A binder for the cupin domain containing protein of Callevirus faces a mixed surface. The site combines strands and loops, with greasy side chains lying among acidic and basic ones. The problem is to cover the nonpolar parts without stranding a charge or leaving a polar group unpartnered.

Target sequence: MNTLIAKLKQKEDSLITYDVASTHTTGKRIELVSGLFTERLPSMDDTLFFRGELKAGKIVESHHHDCIEELVVYSGVLRELVTGLELKNFGRLIIPIGQCHILYAEKDCVFYAHLHKPQTK

Starting nanobody: QVQLVESGGGLVQAGGSLRLSCAASRSLSSGFIMGWYRQAPGKQRELVADISRAGSANYADSVKGRFTIARDNAKNTAYLQMNSLKPEDTAVYYCNADGIFSFEPNLWGQGTQVTVSS

Co-folded model of the target and the binder:
């Protein structure tokens, strides 16, 4: 039993090579606007991927994007004020190209956002 | 089209000071980082300093403690205060606006010459 376990652990230690992109960052956490902290995460060439933190009671004054935004709330409570939608517990929002949106944190919120490059043609 | 216009360059003796200004022709969205790059003859363009709309600043190691970047969001203007200037600071200084959460290309100014004489 102990000999087999030692063999499995040795194989596991020597063969496990992977990178967990969600926990490995290439960017610096910055306060982009008051109460909004953002950090770029590793992503594919045609996307931008970010971890965001929005402090309770803060608003991200918004605009439209020339790209599709996909946002998932990891923790806290986020409200999109144009639609009135509430997001929590992995709630997901997809924002089409050109759609204005305003984000409000009812509670300290951590979210993840993908921006998808528009396809040519 | 938004344009960036630099001013404040010139000739100064070592140990002197200059203040660079960069005005954007229109208001920039909150996702833009404003900053300064410089290029000396025969060298690659390098980041000097940048600053977010919230005032979070970064500096190249070669200028820390001597240069200070600031931003007046109401005037769409960034400022670079350059103190204790050295001959090594001689370069063309370019204003930059980077929409870091956008696929759009960066905005660049025309450049302003800073010359530090010994």
């Amino acid at each position: 039993m102990n000999t087999l376990i030692a063999k499995l652990k040795q194989k596991e230690d020597s063969l496990i090579t992977y990178d967990v992109a969600s926990t490995h960052t290439t960017g610096k956490r910055i306060e982009l606007v008051s109460g909004l902290f953002t950090e770029r995460l590793p992503s594919m060439d045609d996307t931008l991927f970010f971890r965001g933190e929005l402090k309770a009671g803060k608003i991200v004054e918004s605009h439209h994007h020339d790209c599709i935004e996909e946002l998932v709330v990891y923790s806290g409570v986020l409200r999109e004020l144009v639609t009135g939608l509430e997001l929590k517990n992995f709630g997901r929002l997809i924002i089409p190209i050109g759609q204005c949106h305003i984000l409000y944190a009812e509670k300290d919120c951590v979210f993840y956002a993908h921006l998808h490059k528009p396809q040519t043609k | 089209q938004v344009q960036l216009v630099e001013s404040g360059g010139g000739l100064v003796q070592a140990g002197g000071s200059l203040r660079l200004s960069c005005a954007a022709s229109r208001s920039l969205s909150s996702g833009f980082i404003m900053g300064w790059y410089r290029q000396a003859p025969g060298k690659q363009r390098e980041l000097v300093a940048d600053i977010s709309r919230a005032g979070s600043a970064n500096y190249a190691d070669s200028v820390k403690g001597r240069f200070t970047i600031a931003r007046d969001n109401a005037k769409n203007t960034a400022y670079l205060q350059m103190n204790s200037l050295k001959p090594e600071d001689t370069a063309v200084y370019y204003c930059n606006a980077d929409g870091i959460f956008s696929f759009e290309p960066n905005l660049w100014g025309q450049g302003t010459q800073v010359t530090v004489s010994s």

All structures and outcomes here come from computer modelling, with nothing measured. Numbering runs sequentially along each chain rather than following an antibody scheme. Every mutation is in the nanobody binder, whose variable loops are CDR1, CDR2 and CDR3. Each variant is compared with the parent sequence, the best design up to that point.

Ser56 in CDR2 only grazes target Glu31. Does lysine in place of Ser56 compromise binding relative to the parent sequence?

Prediction: Yes, it compromises it. No reliable pose emerges. Lysine might seem a natural partner for glutamate, but its length, or the target's nearby Lys28 and Arg29, may count against it.

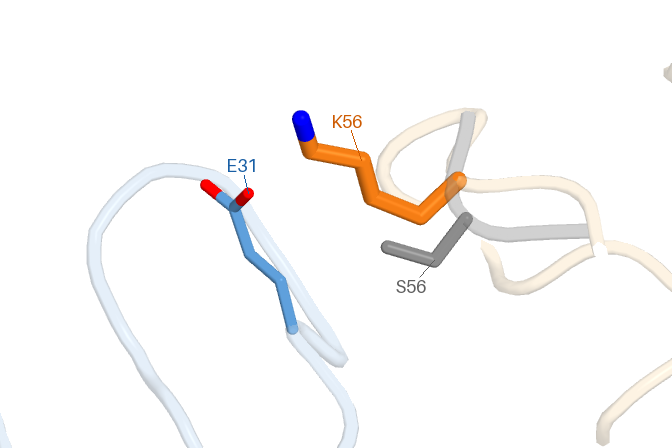
Lysine in place of Ser56 beside target Glu31, with the old side chain gray, the new one orange and target residues blue. Throughout, dashed lines are the polar contacts of just the one model drawn; only those that persist from model to model count as bonds in the text.

Asn58 in CDR2 hydrogen-bonds to target Lys28, while Phe103 in CDR3 nestles among target Asp46, Thr47, Leu48, Cys67, Leu115, His116 and Lys117. Would asparagine in place of Ser56, glycine in place of Asn58 and leucine in place of Phe103 likely loosen the binder's hold?

Prediction: Unlikely; the hold probably stays about the same, and the parent sequence is kept. The pose shifts. Asn56 bonds to the backbone of target Glu31, the Lys28 bond disappears, and Leu103 fills part of the old pocket. Binder Ile33 and Leu47 reach the target's N-terminal residues, so gains may offset losses.

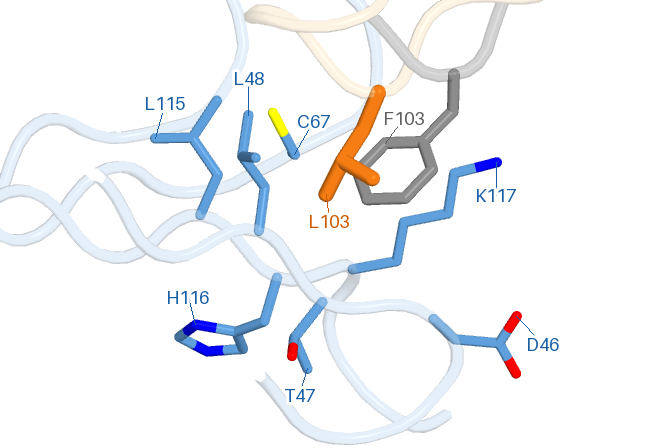
Leucine in place of Phe103, with target Leu48, Cys67, Leu115 and their neighbours.

Ala54 in CDR2 rests against target Glu31 and Val33 and pairs backbone to backbone with Leu32. Do methionine in place of Ala54 and glutamine in place of the pocket residue Phe103 give a gain of affinity?

Prediction: No, they reduce affinity sharply, leaving no dependable pose. Methionine could crowd the backbone pairing, and glutamine may be too polar for the pocket.

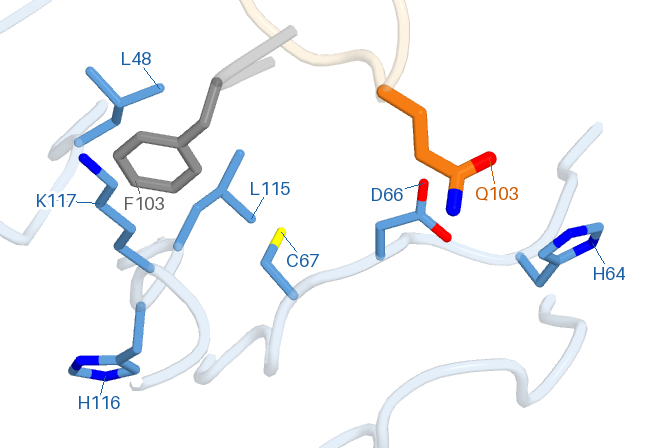
Glutamine in place of Phe103, overlaid on the parent's pose near target Leu48, Cys67 and Leu115.

Arg53 in CDR2 leans on target Val33, and Phe101 in CDR3 covers target Leu32, Thr38 and Phe50. How do tyrosine in place of Arg53, lysine in place of Ala54 and valine in place of Phe101 rate for binding?

Prediction: Very harmful, most likely. The complex cannot be placed with confidence. Valine offers less nonpolar surface and lysine adds bulk near the paired backbones, but neither can be singled out.

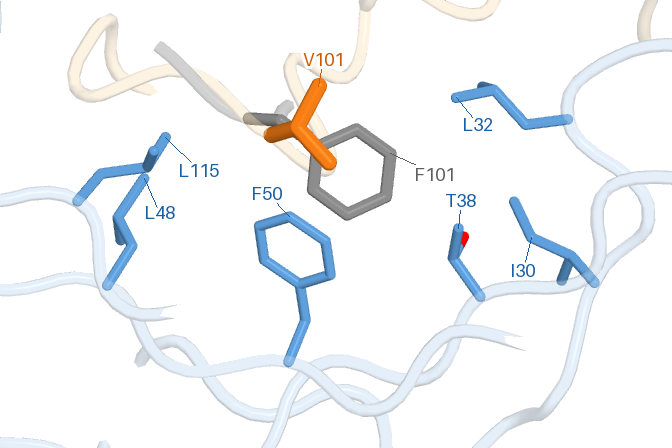
Valine in place of Phe101, with target Leu32, Thr38, Phe50 and nearby residues.

Gly31 in CDR1 brushes target Leu32, Ser102 in CDR3 brushes target Leu48, and Arg53 lies on target Val33. Do serine in place of Gly31, threonine in place of Arg53 and alanine in place of Ser102 disrupt association?

Prediction: Yes, association is disrupted, and the pose is uncertain. Losing glycine's flexibility or arginine's long reach could be responsible.

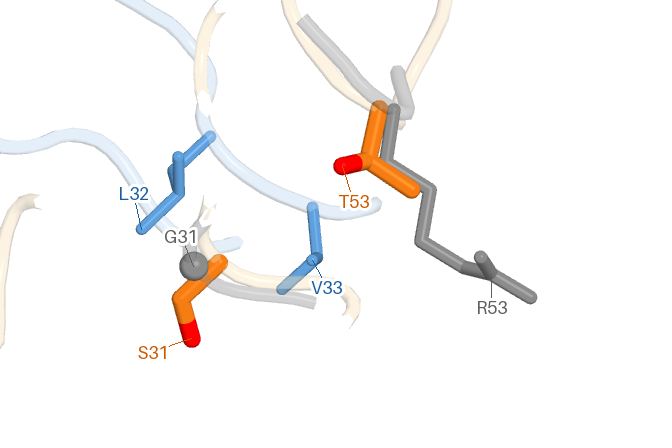
Threonine in place of Arg53 and serine in place of Gly31, near target Leu32 and Val33.

Ser56 still makes only glancing contact with target Glu31. Does aspartate in place of Ser56 compromise binding?

Prediction: No, it's an improvement, and this variant becomes the parent sequence. Asp56 packs against target Ile30 and Glu31 and hydrogen-bonds to the Glu31 backbone, while binder Ile100 gains contact with target Leu32. An acid beside an acid looks unpromising, but the bonding partner is the main chain, which a short hydrogen-bond acceptor appears to suit.

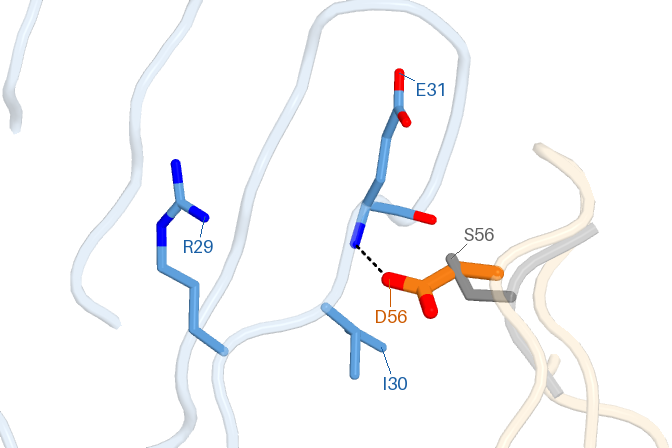
Aspartate in place of Ser56, beside target Arg29, Ile30 and Glu31.

Asp56 now holds that backbone, Ile100 in CDR3 touches target Leu32 and Phe50, and Ser102 skims target Leu48. Would glutamine in place of Asp56, tryptophan in place of Ile100 and valine in place of Ser102 likely weaken the hold?

Prediction: Yes, likely weakening it. Yet Gln56 bonds to the backbones of target Arg29 and Glu31, and Trp100 spreads across target Lys28, Ile30, Glu39, Arg40 and Phe50, with hydrogen bonds to Thr38 and Arg40. Val102 stays peripheral. The contacts do not explain the decline.

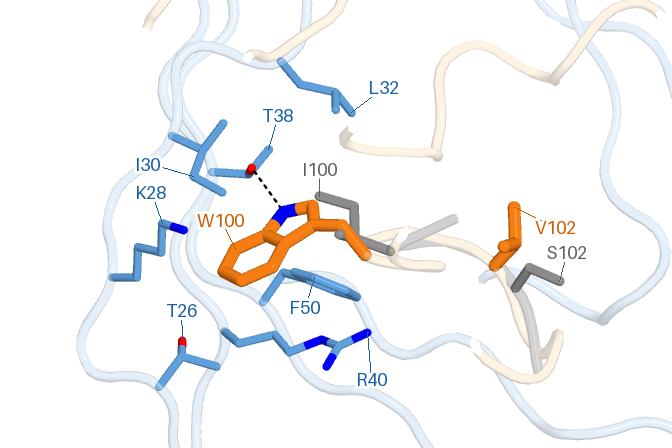
Tryptophan in place of Ile100 and valine in place of Ser102, with target residues including Thr38, Arg40 and Phe50.

Ser52 in CDR2 bonds to the backbone of target Glu31 and touches Leu32. Glu104 in CDR3 sits near the like charge of target Asp66. Do threonine in place of Ser52 and threonine in place of Glu104 raise affinity?

Prediction: Yes, affinity improves, and both mutations are carried forward. Thr52 keeps the hydrogen bond and extends its packing to target Ile30 and Glu31, though binder Ile33 leaves Ile30. Thr104 hardly meets target Asp66, which now bonds to binder Ser102. The added methyl at 52 and the relief of repulsion may both contribute.

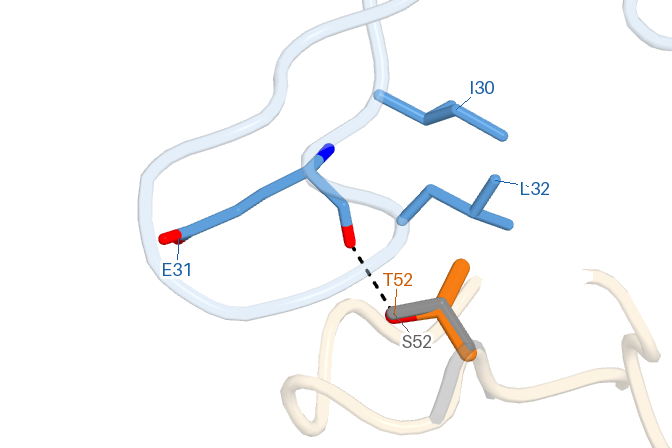
Threonine in place of Ser52, against target Ile30, Glu31 and Leu32.

Ser30 in CDR1 lightly touches target Leu32 and Val33, Ala54 pairs with that strand, and Phe103 occupies its pocket. How do methionine in place of Ser30, arginine in place of Ala54 and tryptophan in place of Phe103 rate?

Prediction: Very harmful to binding, most likely, with no trustworthy pose. All three add bulk, and crowding at 54 or 103 is a plausible cause.

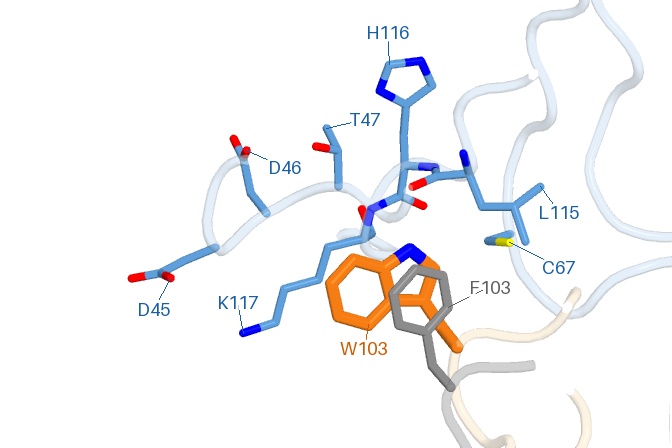
Tryptophan in place of Phe103, with target Cys67, Leu115, His116 and surrounding residues.

The ring of Phe103 is flanked by target Leu48, Cys67 and Leu115. Does tyrosine in place of Phe103, adding just a hydroxyl, disrupt association?

Prediction: Yes, severely. Tyr103 loses most of the original contacts, lying against target Cys67, Lys117 and Pro118 with a backbone hydrogen bond to Asp66. Binder Asp56 loses target Ile30, and new contacts elsewhere do not compensate. The pocket probably cannot accommodate the hydroxyl.

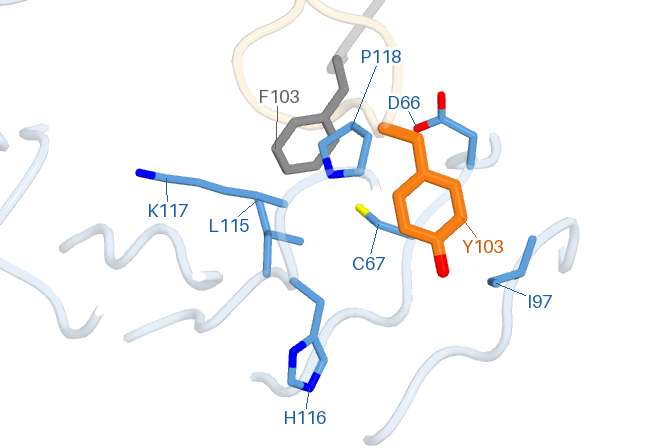
Tyrosine in place of Phe103, with target residues including Asp66, Cys67, Lys117 and Pro118.

Ser30 skims target Leu32 and Val33, Gly99 in CDR3 has no steady partner, and Ile100 rests on target Leu32. Do glutamine in place of Ser30, asparagine in place of Gly99 and phenylalanine in place of Ile100 compromise binding?

Prediction: No, they improve it, and all three enter the parent sequence. Gln30 packs against target Val33 and bonds to His63 and the Glu61 backbone. Phe100 covers target Leu32, Thr38, Arg40 and Phe50 and makes a backbone hydrogen bond to Arg40. Asn99 finds no lasting contact. The credit cannot be divided from this variant alone.

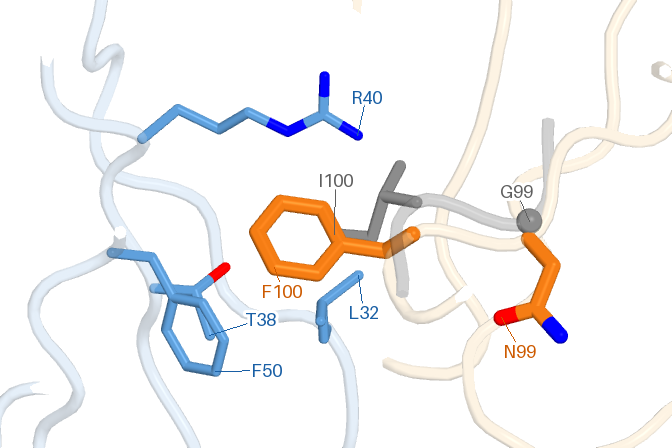
Phenylalanine in place of Ile100 and asparagine in place of Gly99, with target Leu32, Thr38, Arg40 and Phe50.

Ile33 in CDR1 contacts target Leu32, Phe101 now lies among target Leu32, Phe50, His65 and Leu115, and Ser102 grazes target Leu48 and Asp66. Would threonine in place of Ile33, tyrosine in place of Phe101 and leucine in place of Ser102 likely loosen the hold?

Prediction: Yes, they probably loosen it. Thr33 scarcely reaches Leu32, Tyr101 keeps the same neighbours, Leu102 adds little, and binder Phe103 loses target His116. Thinner packing or a poorly placed hydroxyl may be the cost.

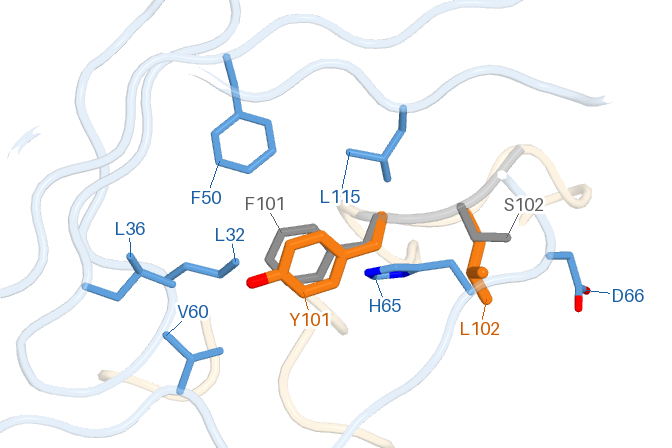
Tyrosine in place of Phe101 and leucine in place of Ser102, with target residues including Leu32, Phe50, His65 and Leu115.

Thr52 and Arg53 hydrogen-bond to the target backbone at Glu31 and Leu32 respectively, and Phe103 remains in its pocket. Do tryptophan in place of Thr52, lysine in place of Arg53 and glutamate in place of Phe103 raise affinity?

Prediction: No, affinity falls steeply, and no convincing pose is found. Tryptophan removes a bonding hydroxyl, while glutamate would bring a charge into a partly greasy pocket near target Asp46. Either could be enough.

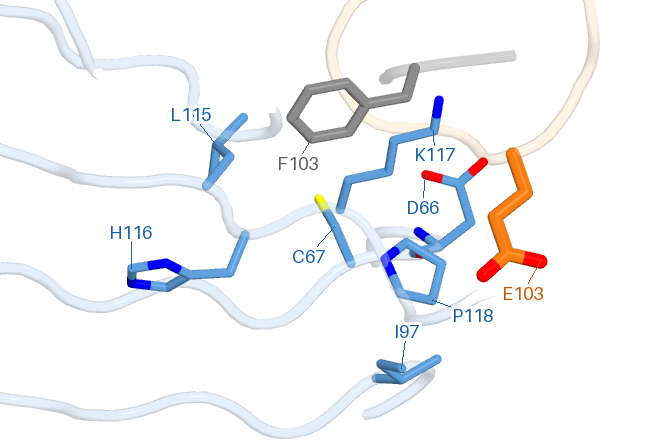
Glutamate in place of Phe103, overlaid on the parent's pose near target Asp66, Cys67, Leu115 and Lys117.

Gln30 bonds to target Glu61 and His63, and Phe100 spans target Leu32, Thr38, Arg40 and Phe50. How do two reversions, serine in place of Gln30 and isoleucine in place of Phe100, rate for binding?

Prediction: Neutral, most likely, so the parent sequence stands. Ser30 loses both bonds, Ile100 retains only Leu32 and Phe50, and binder Ile33 slips off Leu32. Those contacts therefore seem dispensable. The retained Asn99 may have contributed to the earlier gain, perhaps by shaping CDR3.

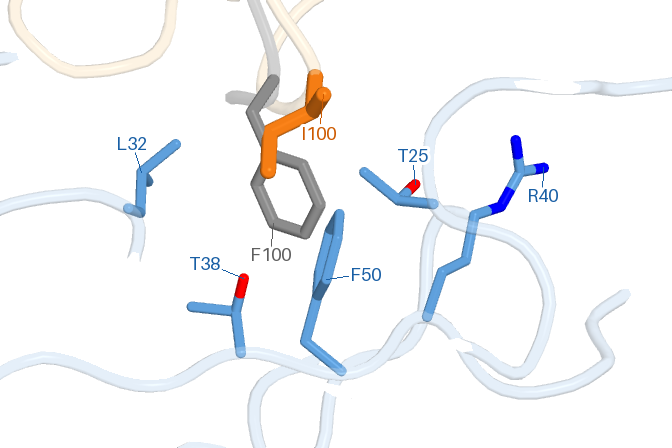
Isoleucine in place of Phe100, with target Thr25, Leu32, Thr38, Arg40 and Phe50.

Ile33 sits against target Leu32, and Ser102 lies at the fringe of target Leu48 and Asp66. Do phenylalanine in place of Ile33 and isoleucine in place of Ser102 disrupt association?

Prediction: Yes, greatly. Phe33 nevertheless reaches target Thr25, Ile30 and Leu32, Ile102 brushes target Leu48 and His65, and binder Gln30 gains packing on target Glu61. These contacts leave the loss unexplained, although the extra bulk might strain the loops.

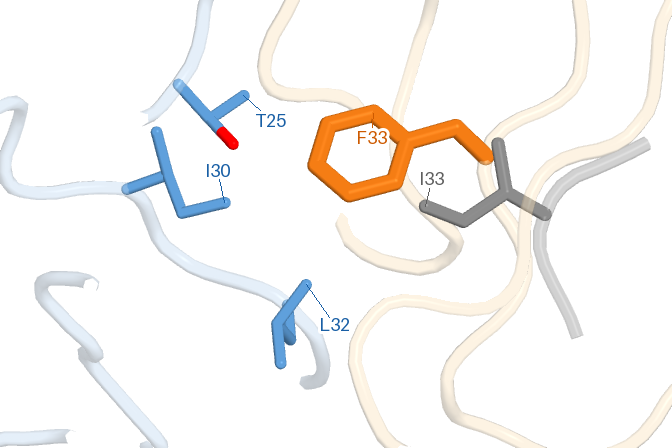
Phenylalanine in place of Ile33, with target Thr25, Ile30 and Leu32.

Asp56 packs along target Ile30 and Glu31 and bonds to the Glu31 backbone, while Phe103 contacts target Cys67, Leu115 and their neighbours. Do threonine in place of Asp56 and tyrosine in place of Phe103 compromise binding?

Prediction: Yes, they compromise it. Thr56 loses the hydrogen bond. Tyr103 bonds to the backbone of target Asp45 but leaves Cys67, Leu115 and His116, and binder Phe101 also loses Leu115. Again, tyrosine appears unable to sit as phenylalanine does.

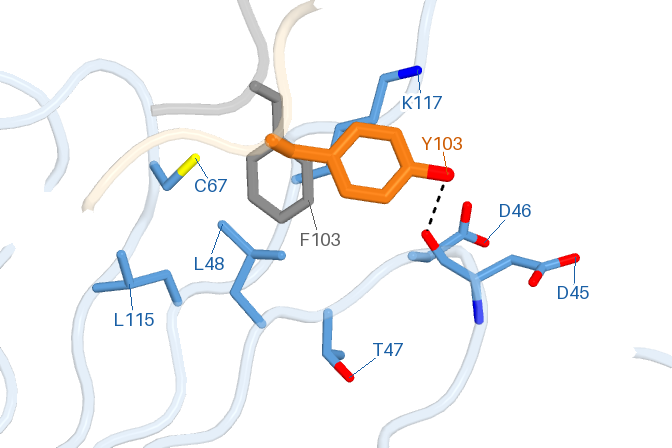
Tyrosine in place of Phe103, with target residues including Asp45, Asp46, Leu48 and Lys117.

The best design differs from the start by Gln30, Thr52, Asp56, Asn99, Phe100 and Thr104. It has a confidently modelled interface and is predicted to bind far better.

Final nanobody: QVQLVESGGGLVQAGGSLRLSCAASRSLSQGFIMGWYRQAPGKQRELVADITRAGDANYADSVKGRFTIARDNAKNTAYLQMNSLKPEDTAVYYCNADNFFSFTPNLWGQGTQVTVSS

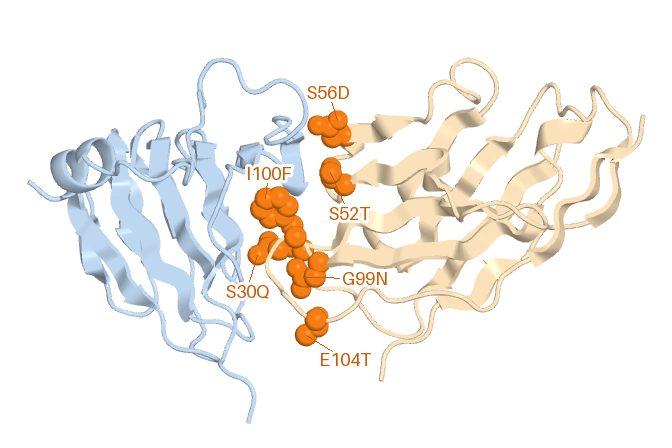
The final complex, with the target pale blue, the binder pale orange and the side chains that differ from the start as orange spheres.

The predictions favor a binder that grips two regions. Along the target strand from Ile30 to Val33, CDR2 supplies backbone hydrogen bonds, with compact polar side chains at Thr52 and Asp56, Arg53 lying over Val33, and a small Ala54. Lysine at 56 is disfavored, and every variant enlarging 54 fares badly, though always alongside other mutations.

In CDR3, the predictions favor nonpolar side chains: phenylalanine or isoleucine at 100 and phenylalanine at 101 over target Leu32 and Phe50, and Phe103 among target Leu48, Cys67 and Leu115. Leucine at 103 is tolerated in one combination, but tyrosine alone is very costly, and no variant with glutamine, glutamate or tryptophan there fares well. The preferred design also keeps Ile33, Asn99, a small Ser102 and an uncharged residue at 104 near target Asp66. Avoid adding bulk merely to touch more of the target, since extra contacts do not reliably improve predicted binding.